The target is the bacterial transcription elongation factor GreA.

Target sequence: MVKLIVSWESLQRRREELEELVTKKIPQNSKDIAVARSYGDLRENAEFKAAKEMQSVLMRRKGELELMLSHAQGTDFREVDASRVGAGTVVELEPVGTDGAPLRYTILGAWDSQPEEGIISYQTVVAQALIGHEVGEELDLALDGGQIARMRVTSITPYAAPTGT

Starting binder sequence: SKIEKLEKKLEELKKEMKENEKKMKRLEKLLERLEKRNGDSKTAKRLIKAIKYELMMLGFEQIMINDMIDFVEYEIFELSEEEEEEEEENQ

Backbone model:
């Protein structure tokens, strides 16, 4: 079974979120349903309807978190070989033969994408095109919006994870 | 084509935004009913807090979706203008 590679921090956040959901939020919601149900013979009350709607919300979030966690494997990217582009590297590129701004990508795990910050998952088309290249190599990159740019790799450095694990 | 792919992505984003809006409206109605009926109940207060938190989360998602829509719409506009300029220059 192929697992998604994610940062250790992302994995821990998702695990903590699931734990809070299962041990605190869902049980409290069950109590709220029971209390709202006890308010009388007529069941059209706002508290009961709201508690049932929140039950649906919480159960959906639980299922989503369980599915995500079942397919994930954590890493802290510590032993990255930065001689080539790979997951856990920061890659800088410059345009070749055309006007354009230099590009910088940080390639991380499947849950780590922040495109506006230049952080992309190793699964993206751009990252897959970059992986394996060395400093000095040129390649065509397909950017957002379908633009194709000729770029040269100018720098590959290890990603510096935040302190700790 | 590039524009066709972007238009398909745009449709998907707009659909997601509509679904998000439906969830928010449903929760907003429930919140109004809770606040009008009885603000003193401990159960009502917890539900109000939980619903407000979910509405906040949906609001952040709505902003992010709208930003993506604006970006895709602008990209489509730019590509369409480039095609029109090339056609006029070739006349």
């Amino acid at each position: 079974m192929v697992k998604l590679i994610v940062s250790w921090e992302s994995l821990q956040r998702r695990r903590e979120e699931l734990e809070e959901l299962v041990t605190k939020k869902i049980p409290q919601n069950s109590k709220d349903i029971a209390v709202a149900r006890s308010y009388g013979d007529l069941r059209e009350n706002a508290e009961f309807k709201a508690a049932k709607e929140m039950q649906s919300v919480l159960m959906r979030r639980k299922g989503e978190l369980e599915l995500m966690l079942s397919h994930a494997q954590g890493t802290d990217f510590r032993e990255v070989d930065a001689s080539r582009v790979g997951a856990g590297t920061v890659v800088e590129l410059e345009p070749v033969g055309t006007d354009g701004a230099p590009l910088r990508y940080t390639i991380l795990g499947a849950w780590d994408s922040q495109p506006e910050e230049g952080i992309i998952s190793y699964q993206t088309v751009v990252a897959q095109a970059l992986i394996g290249h060395e400093v000095g190599e040129e390649l065509d990159l397909a950017l957002d919006g379908g633009q194709i740019a000729r770029m040269r790799v100018t720098s590959i450095t290890p990603y510096a994870a935040p302190t700790g694990t | 084509s590039k524009i066709e792919k972007l238009e398909k992505k745009l449709e998907e984003l707009k659909k997601e935004m509509k679904e998000n809006e439906k969830k928010m409206k449903r929760l907003e109605k429930l919140l109004e009913r809770l606040e009008k009926r009885n603000g003193d109940s401990k159960t009502a207060k917890r539900l109000i807090k939980a619903i407000k938190y979910e509405l906040m989360m949906l609001g952040f998602e709505q902003i992010m979706i709208n930003d993506m829509i604006d970006f895709v719409e602008y990209e489509i506009f730019e590509l369409s203008e480039e095609e029109e300029e090339e056609e006029e220059e070739n006349q």

All structures and binding effects here are computed rather than measured, and the predictions may be mistaken.

Trial 1. How do the substitutions R33W, T43K and I51L affect the starting binder?

Prediction: They are expected to weaken binding greatly, and the starting design stays as the parent sequence. In the parent, Arg33 on the first helix lies near the target's like-charged Lys49. On the second helix, Thr43 rests against target Asp32 and Glu47, and Ile51 against target Met54. The variant cannot be placed reliably on GreA, so no single substitution can be blamed.

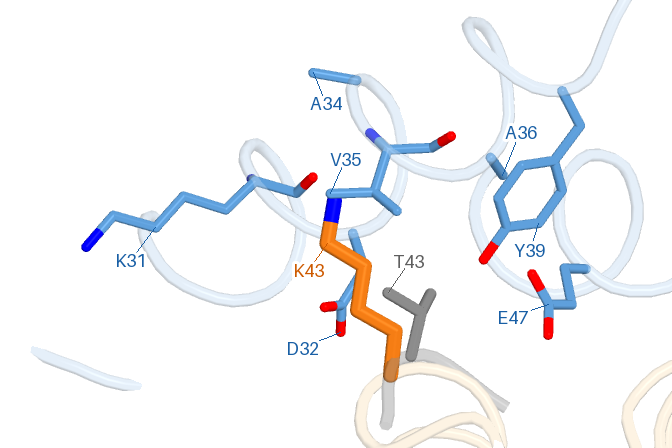
T43K laid onto the parent's pose near target Asp32, Val35 and Glu47, with the old side chain gray, the new one orange and target residues blue. Here and below, any dashes link polar atoms that lie close in one sampled model; a bond that most other predictions lack is treated as absent in the text.

Trial 2. What follows from K23E, L27T and R46G?

Prediction: Predicted binding is far weaker, with no dependable pose, and the variant is dropped. The parent's Lys23 is near target Arg60, Leu27 touches target Glu53, and Arg46 lies against target Gln28 while forming a salt bridge to Asp32. Glycine removes that side chain and tends to destabilize helices, a plausible cause, though the other substitutions may contribute.

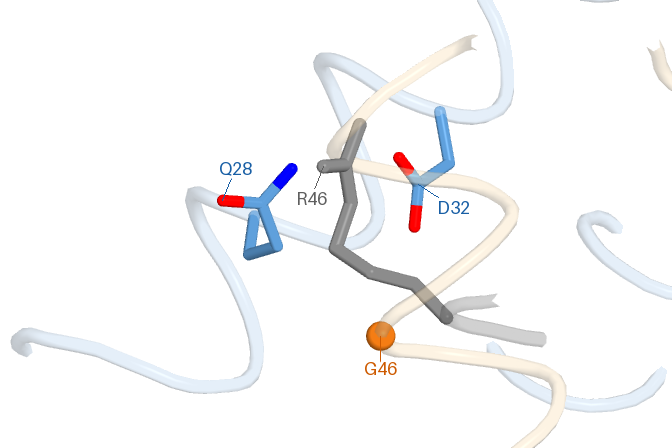
R46G laid onto the parent's pose beside target Gln28 and Asp32.

Trial 3. What does L34K do on the first helix?

Prediction: This variant is expected to be a much weaker binder and is discarded. Leu34 covers the target's Ala46, Glu47 and Ala50, whereas lysine yields no convincing complex. Despite the nearby glutamate, the two alanines probably make this a poor place to bury a charge.

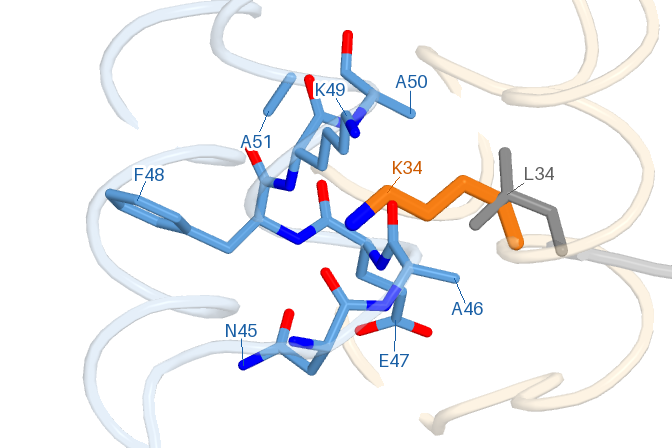
L34K laid onto the parent's pose near target Ala46, Glu47 and Ala50.

Trial 4. How does the binder respond to L47A on the second helix?

Prediction: The substitution is predicted to weaken binding sharply and is not kept. Leu47 sits against the target's Glu47, Ala50 and Ala51; with alanine, the docking becomes uncertain. A methyl group is probably too short to fill the space above the target's small side chains.

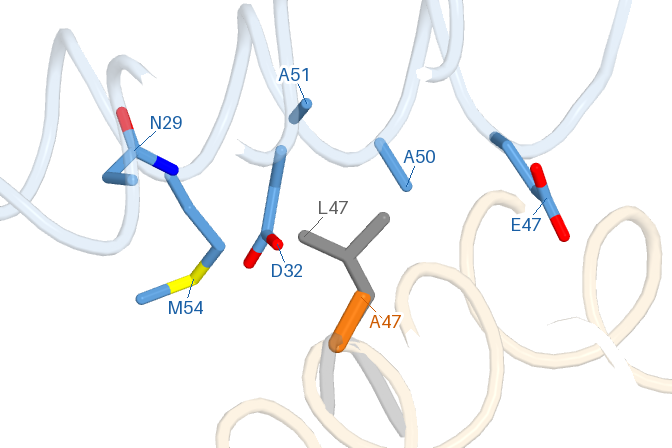
L47A laid onto the parent's pose near target Glu47, Ala50, Ala51 and Met54.

Trial 5. What happens with R37H and M57K together?

Prediction: The pair is expected to enhance affinity, and both enter the parent sequence. Arg37 touches target Ala46, while His37 has no stable partner in this model. On the second helix, Met57 makes no lasting contact, but Lys57 forms a salt bridge with target Glu17. That pairing may outweigh the lysine's closeness to the positive target Arg61, although neither substitution is tested alone.

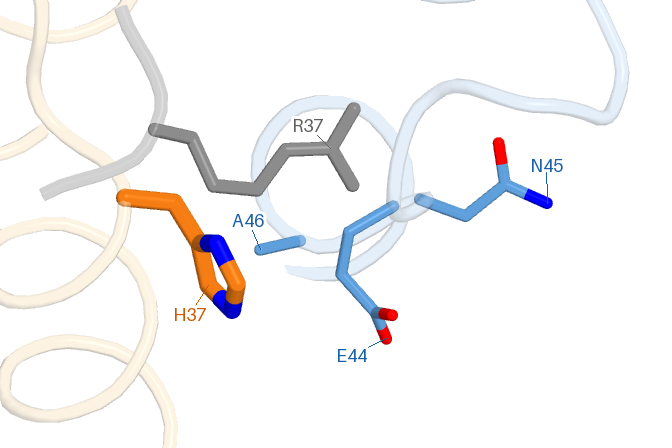
R37H beside target Glu44, Asn45 and Ala46.

Trial 6. What is the effect of R26Y, L34I and L47E?

Prediction: Expected affinity falls steeply, no reliable pose emerges, and the parent sequence stands. Tyrosine cannot reproduce Arg26's salt bridge to target Glu53. Isoleucine reshapes the side chain facing target Ala50, and glutamate puts a negative charge where Leu47 meets the target's alanines and its acidic Glu47. Any of these could be costly.

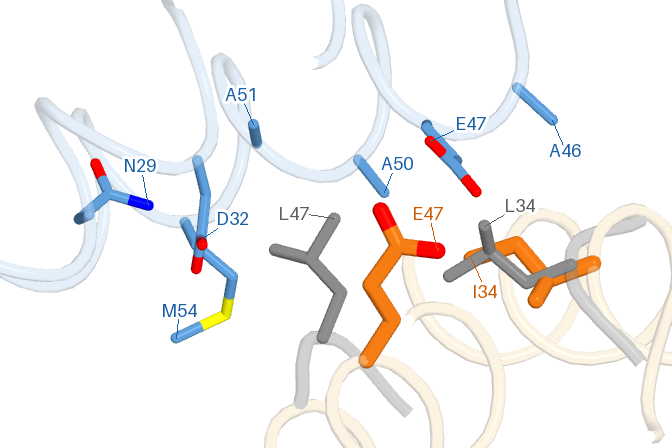
L47E and L34I laid onto the parent's pose near target Ala46, Glu47, Ala50 and Ala51.

Trial 7. What does Y53W do on the second helix?

Prediction: The variant is expected to be a stronger binder and becomes the parent sequence. Tyrosine and tryptophan both only graze the target's Lys25, so the contacts do not explain the gain.

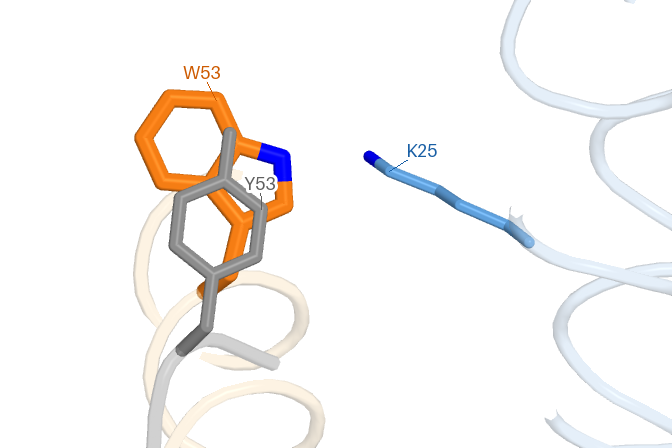
Y53W beside target Lys25.

Trial 8. How do K23E, T43I and E61D fare as a set?

Prediction: Predicted binding is stronger, and all three are carried forward. Glu23 replaces a likely repulsion from target Arg60 with a salt bridge. Thr43 touches only target Asp32 in this parent, while the more hydrophobic Ile43 also reaches Val35 and Glu47. The shorter Asp61 keeps the salt bridge to target Arg61 and no longer lies close to the negative Glu64.

The binder also shifts, bringing its Met64 against target Trp111 and its Asp67 against target Thr124, while its leucines 30, 34 and 47 each lose a contact. Credit cannot be divided, but K23E, also present in trial 2, is evidently acceptable in this setting.

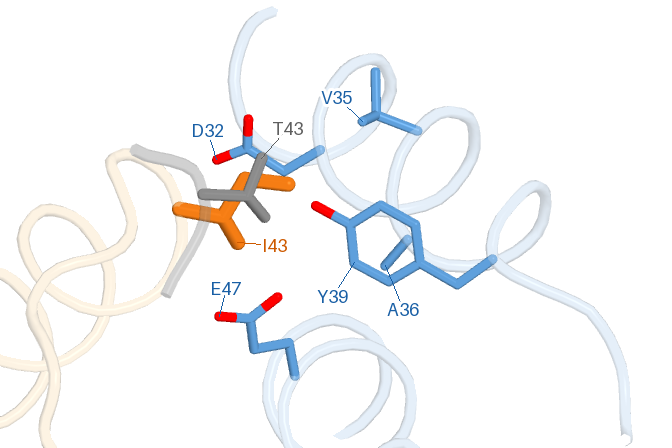
T43I among target Asp32, Val35 and Glu47.

Trial 9. What comes of D67S and M68N, farther along the second helix?

Prediction: They are expected to reduce affinity greatly and are rejected. Asp67 hydrogen-bonds to target Ser113 and touches Thr124, and the shorter serine holds neither contact. Binder residue 68 only brushes target Gln123 as either methionine or asparagine. The binder's Glu54 also loses its salt bridge to target Arg61, and its Met64 leaves target Trp111. Losing the aspartate may loosen this stretch, though asparagine's poor helix-forming tendency could also matter.

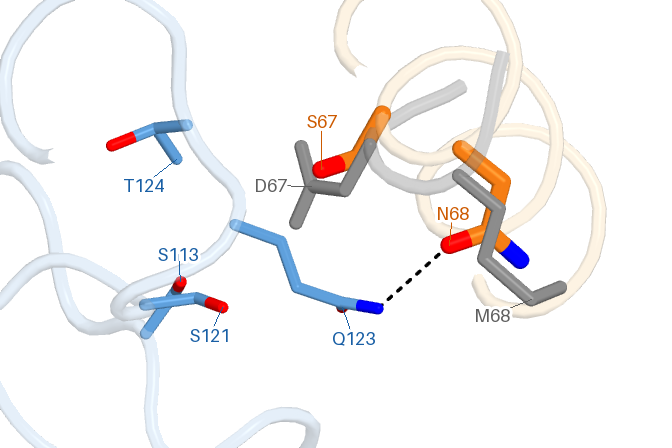
D67S and M68N near target Ser113, Ser121, Gln123 and Thr124.

Trial 10. What do L30Y, D67E and F71L do?

Prediction: The variant is expected to be a weaker binder, so the parent sequence is retained. Tyr30 adds target Lys49 to the leucine's contacts with Ala50 and Glu53. Glu67 still touches target Thr124 but lacks the hydrogen bond to Ser113, and Leu71 keeps target Gln123 while losing Gln128. The binder's Leu47 and Ala50 also leave target Met54. As in trial 9, the missing hydrogen bond is a suspect without being isolated.

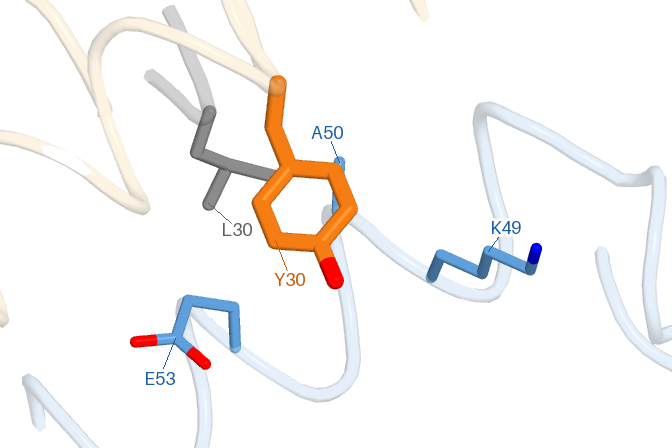
L30Y beside target Lys49, Ala50 and Glu53.

Trial 11. How does H37M affect the end of the first helix?

Prediction: Predicted binding is essentially unchanged, and histidine stays. In the current pose His37 touches target Ala46, and methionine does the same. This peripheral contact seems to accept either side chain.

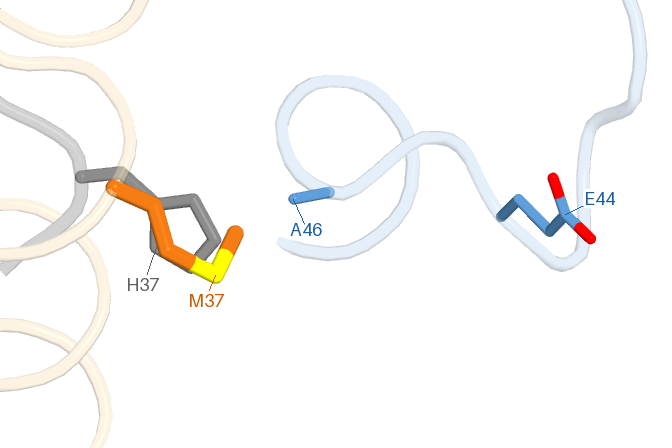
H37M beside target Glu44 and Ala46.

Trial 12. What results from I51F, E54D and F71L?

Prediction: Expected affinity stays about level, and none is adopted. Phe51 adds target Ala50 to the isoleucine's contact with Met54. Asp54 keeps target Val57 and the salt bridge to Arg61, and also pairs with Arg60. Leu71 trades target Gln128 for Val125. Additional contacts thus need not mean stronger predicted binding.

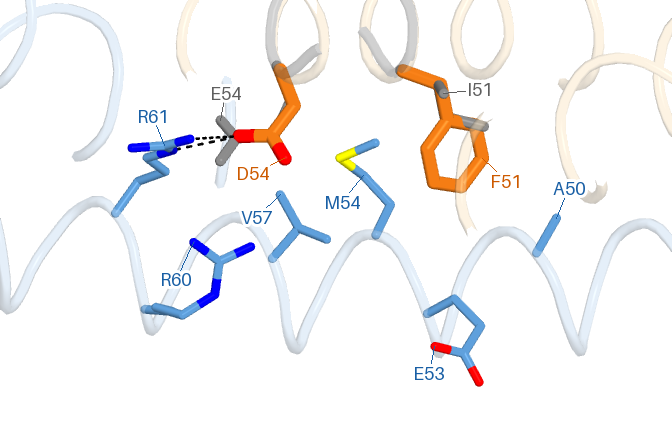
E54D and I51F near target Ala50, Met54, Val57, Arg60 and Arg61.

Trial 13. What happens with L47W and Y74M?

Prediction: The pair is predicted to weaken binding and is left behind. Leu47 fits against target Ala50, Ala51 and Met54. Tryptophan keeps Met54 but leaves the alanines, reaching target Gln28, Asn29 and Leu58 and hydrogen-bonding to Asp32. Met74 meets target Val125 more fully than tyrosine does. However, the binder's Glu23 and Arg26 lose their salt bridges to target Arg60 and Glu53, perhaps because the bulky ring displaces the helices.

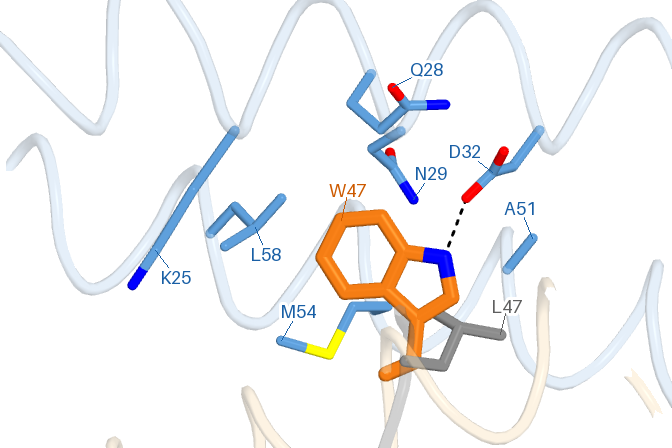
L47W among target Gln28, Asn29, Asp32, Met54 and Leu58.

Trial 14. How do H37L, I43Y and L47M change the picture?

Prediction: Predicted binding is much weaker, with no trustworthy placement, and the parent sequence remains. His37 borders target Ala46, Ile43 fits against target Asp32, Val35 and Glu47, and Leu47 covers target Ala50, Ala51 and Met54. Since position 37 tolerates methionine, the large tyrosine at 43 or the loss of leucine's branched shape at 47 seems the likelier cause.

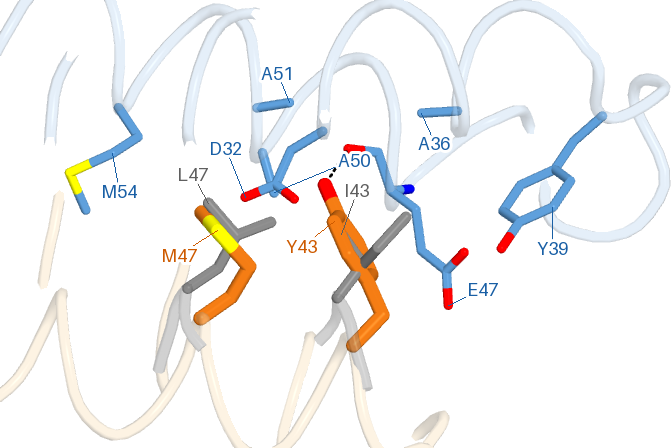
I43Y and L47M laid onto the parent's pose near target Asp32, Glu47, Ala50 and Met54.

Trial 15. What does M64I do on the second helix?

Prediction: It is expected to reduce affinity, and this variant is set aside. Met64 reaches both Met68 and Trp111 of the target, while the shorter isoleucine reaches only Trp111. The binder's Ala50 also loses target Met54, and its Glu54 loses the salt bridge to target Arg61. Methionine's length and flexibility may fit this parent better.

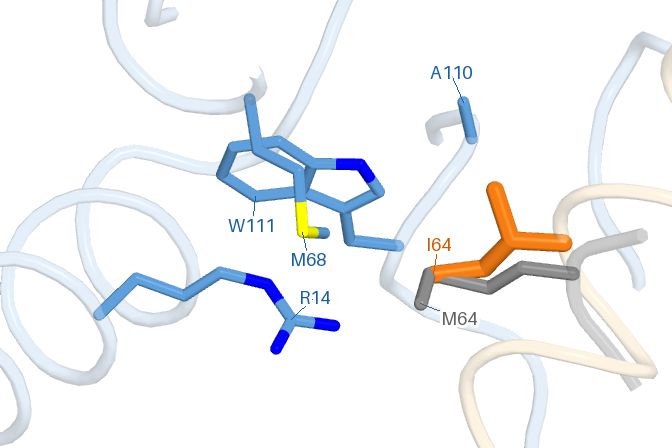
M64I near target Met68 and Trp111.

Trial 16. What is the combined effect of E16K, A50L and M64I?

Prediction: Together they are predicted to strengthen binding, and all three join the parent sequence. On the first helix, Glu16 has no steady partner, but Lys16 forms a salt bridge with target Glu64. Leu50 exchanges the alanine's contact with target Met54 for Lys25 and Leu58, and the binder's Trp53 now lies against target Leu21, Lys25 and Arg61. Ile64 again keeps target Trp111 and loses Met68. Because M64I alone is unfavorable, the gain probably comes from E16K, A50L or both.

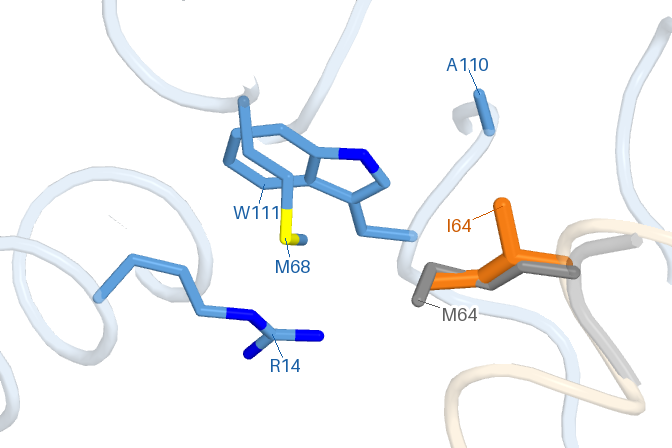
M64I near target Arg14, Met68, Ala110 and Trp111.

Trial 17. What does F71L do by itself?

Prediction: Expected affinity hardly changes, and phenylalanine stays. Leucine keeps the contacts with target Gln123 and Gln128 and adds Val125. The binder's Tyr74 also gains target Val125, while its Asp70 loses that contact and its Ile64 loses target Trp111. Either hydrophobic side chain seems to serve, which suggests that trial 10's decline comes from L30Y or D67E.

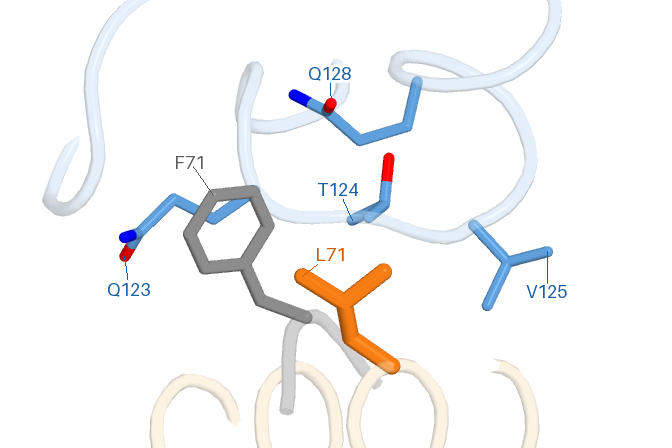
F71L among target Gln123, Thr124, Val125 and Gln128.

The best design is the one from trial 16, carrying E16K, K23E, R37H, T43I, A50L, Y53W, M57K, E61D and M64I. It has a confidently modelled interface and is expected to be a much stronger binder than the starting design.

Final binder sequence: SKIEKLEKKLEELKKKMKENEKEMKRLEKLLERLEKHNGDSKIAKRLIKLIKWELMKLGFDQIIINDMIDFVEYEIFELSEEEEEEEEENQ

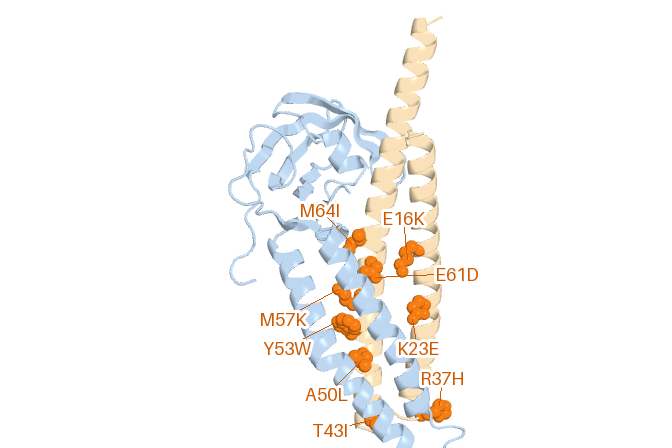
The whole final complex, with the target pale blue, the binder pale orange and side chains that differ from the start as orange spheres.

The predictions favor a binder with well-fitted hydrophobic side chains over GreA's Ala50, Ala51 and Met54. The clearest evidence is for leucine at binder positions 34 and 47, supported by contacts from Leu30 and Ile51. The favored design extends this surface with Ile43 against target Val35, Leu50 against target Leu58 and Trp53 against target Leu21 and Lys25.

Around this core, the predictions favor complementary charges. The binder's positive Lys16, Arg26, Arg46 and Lys57 meet target Glu64, Glu53, Asp32 and Glu17, respectively. Its negative Glu23 meets target Arg60, and its Glu54 and Asp61 meet target Arg61. Farther along, the binder's Asp67 hydrogen-bonds to target Ser113, and a hydrophobic residue at 64 meets target Trp111. Many of these preferences rest on grouped substitutions and are less certain individually.

Binder position 37 accepts histidine or methionine, and position 71 phenylalanine or leucine. The predictions argue against lysine at 34, alanine at 47 and isoleucine at 64 without accompanying changes. More tentatively, they disfavor any other replacement of Leu47, lysine or tyrosine at 43, and the loss of Arg46 or Asp67.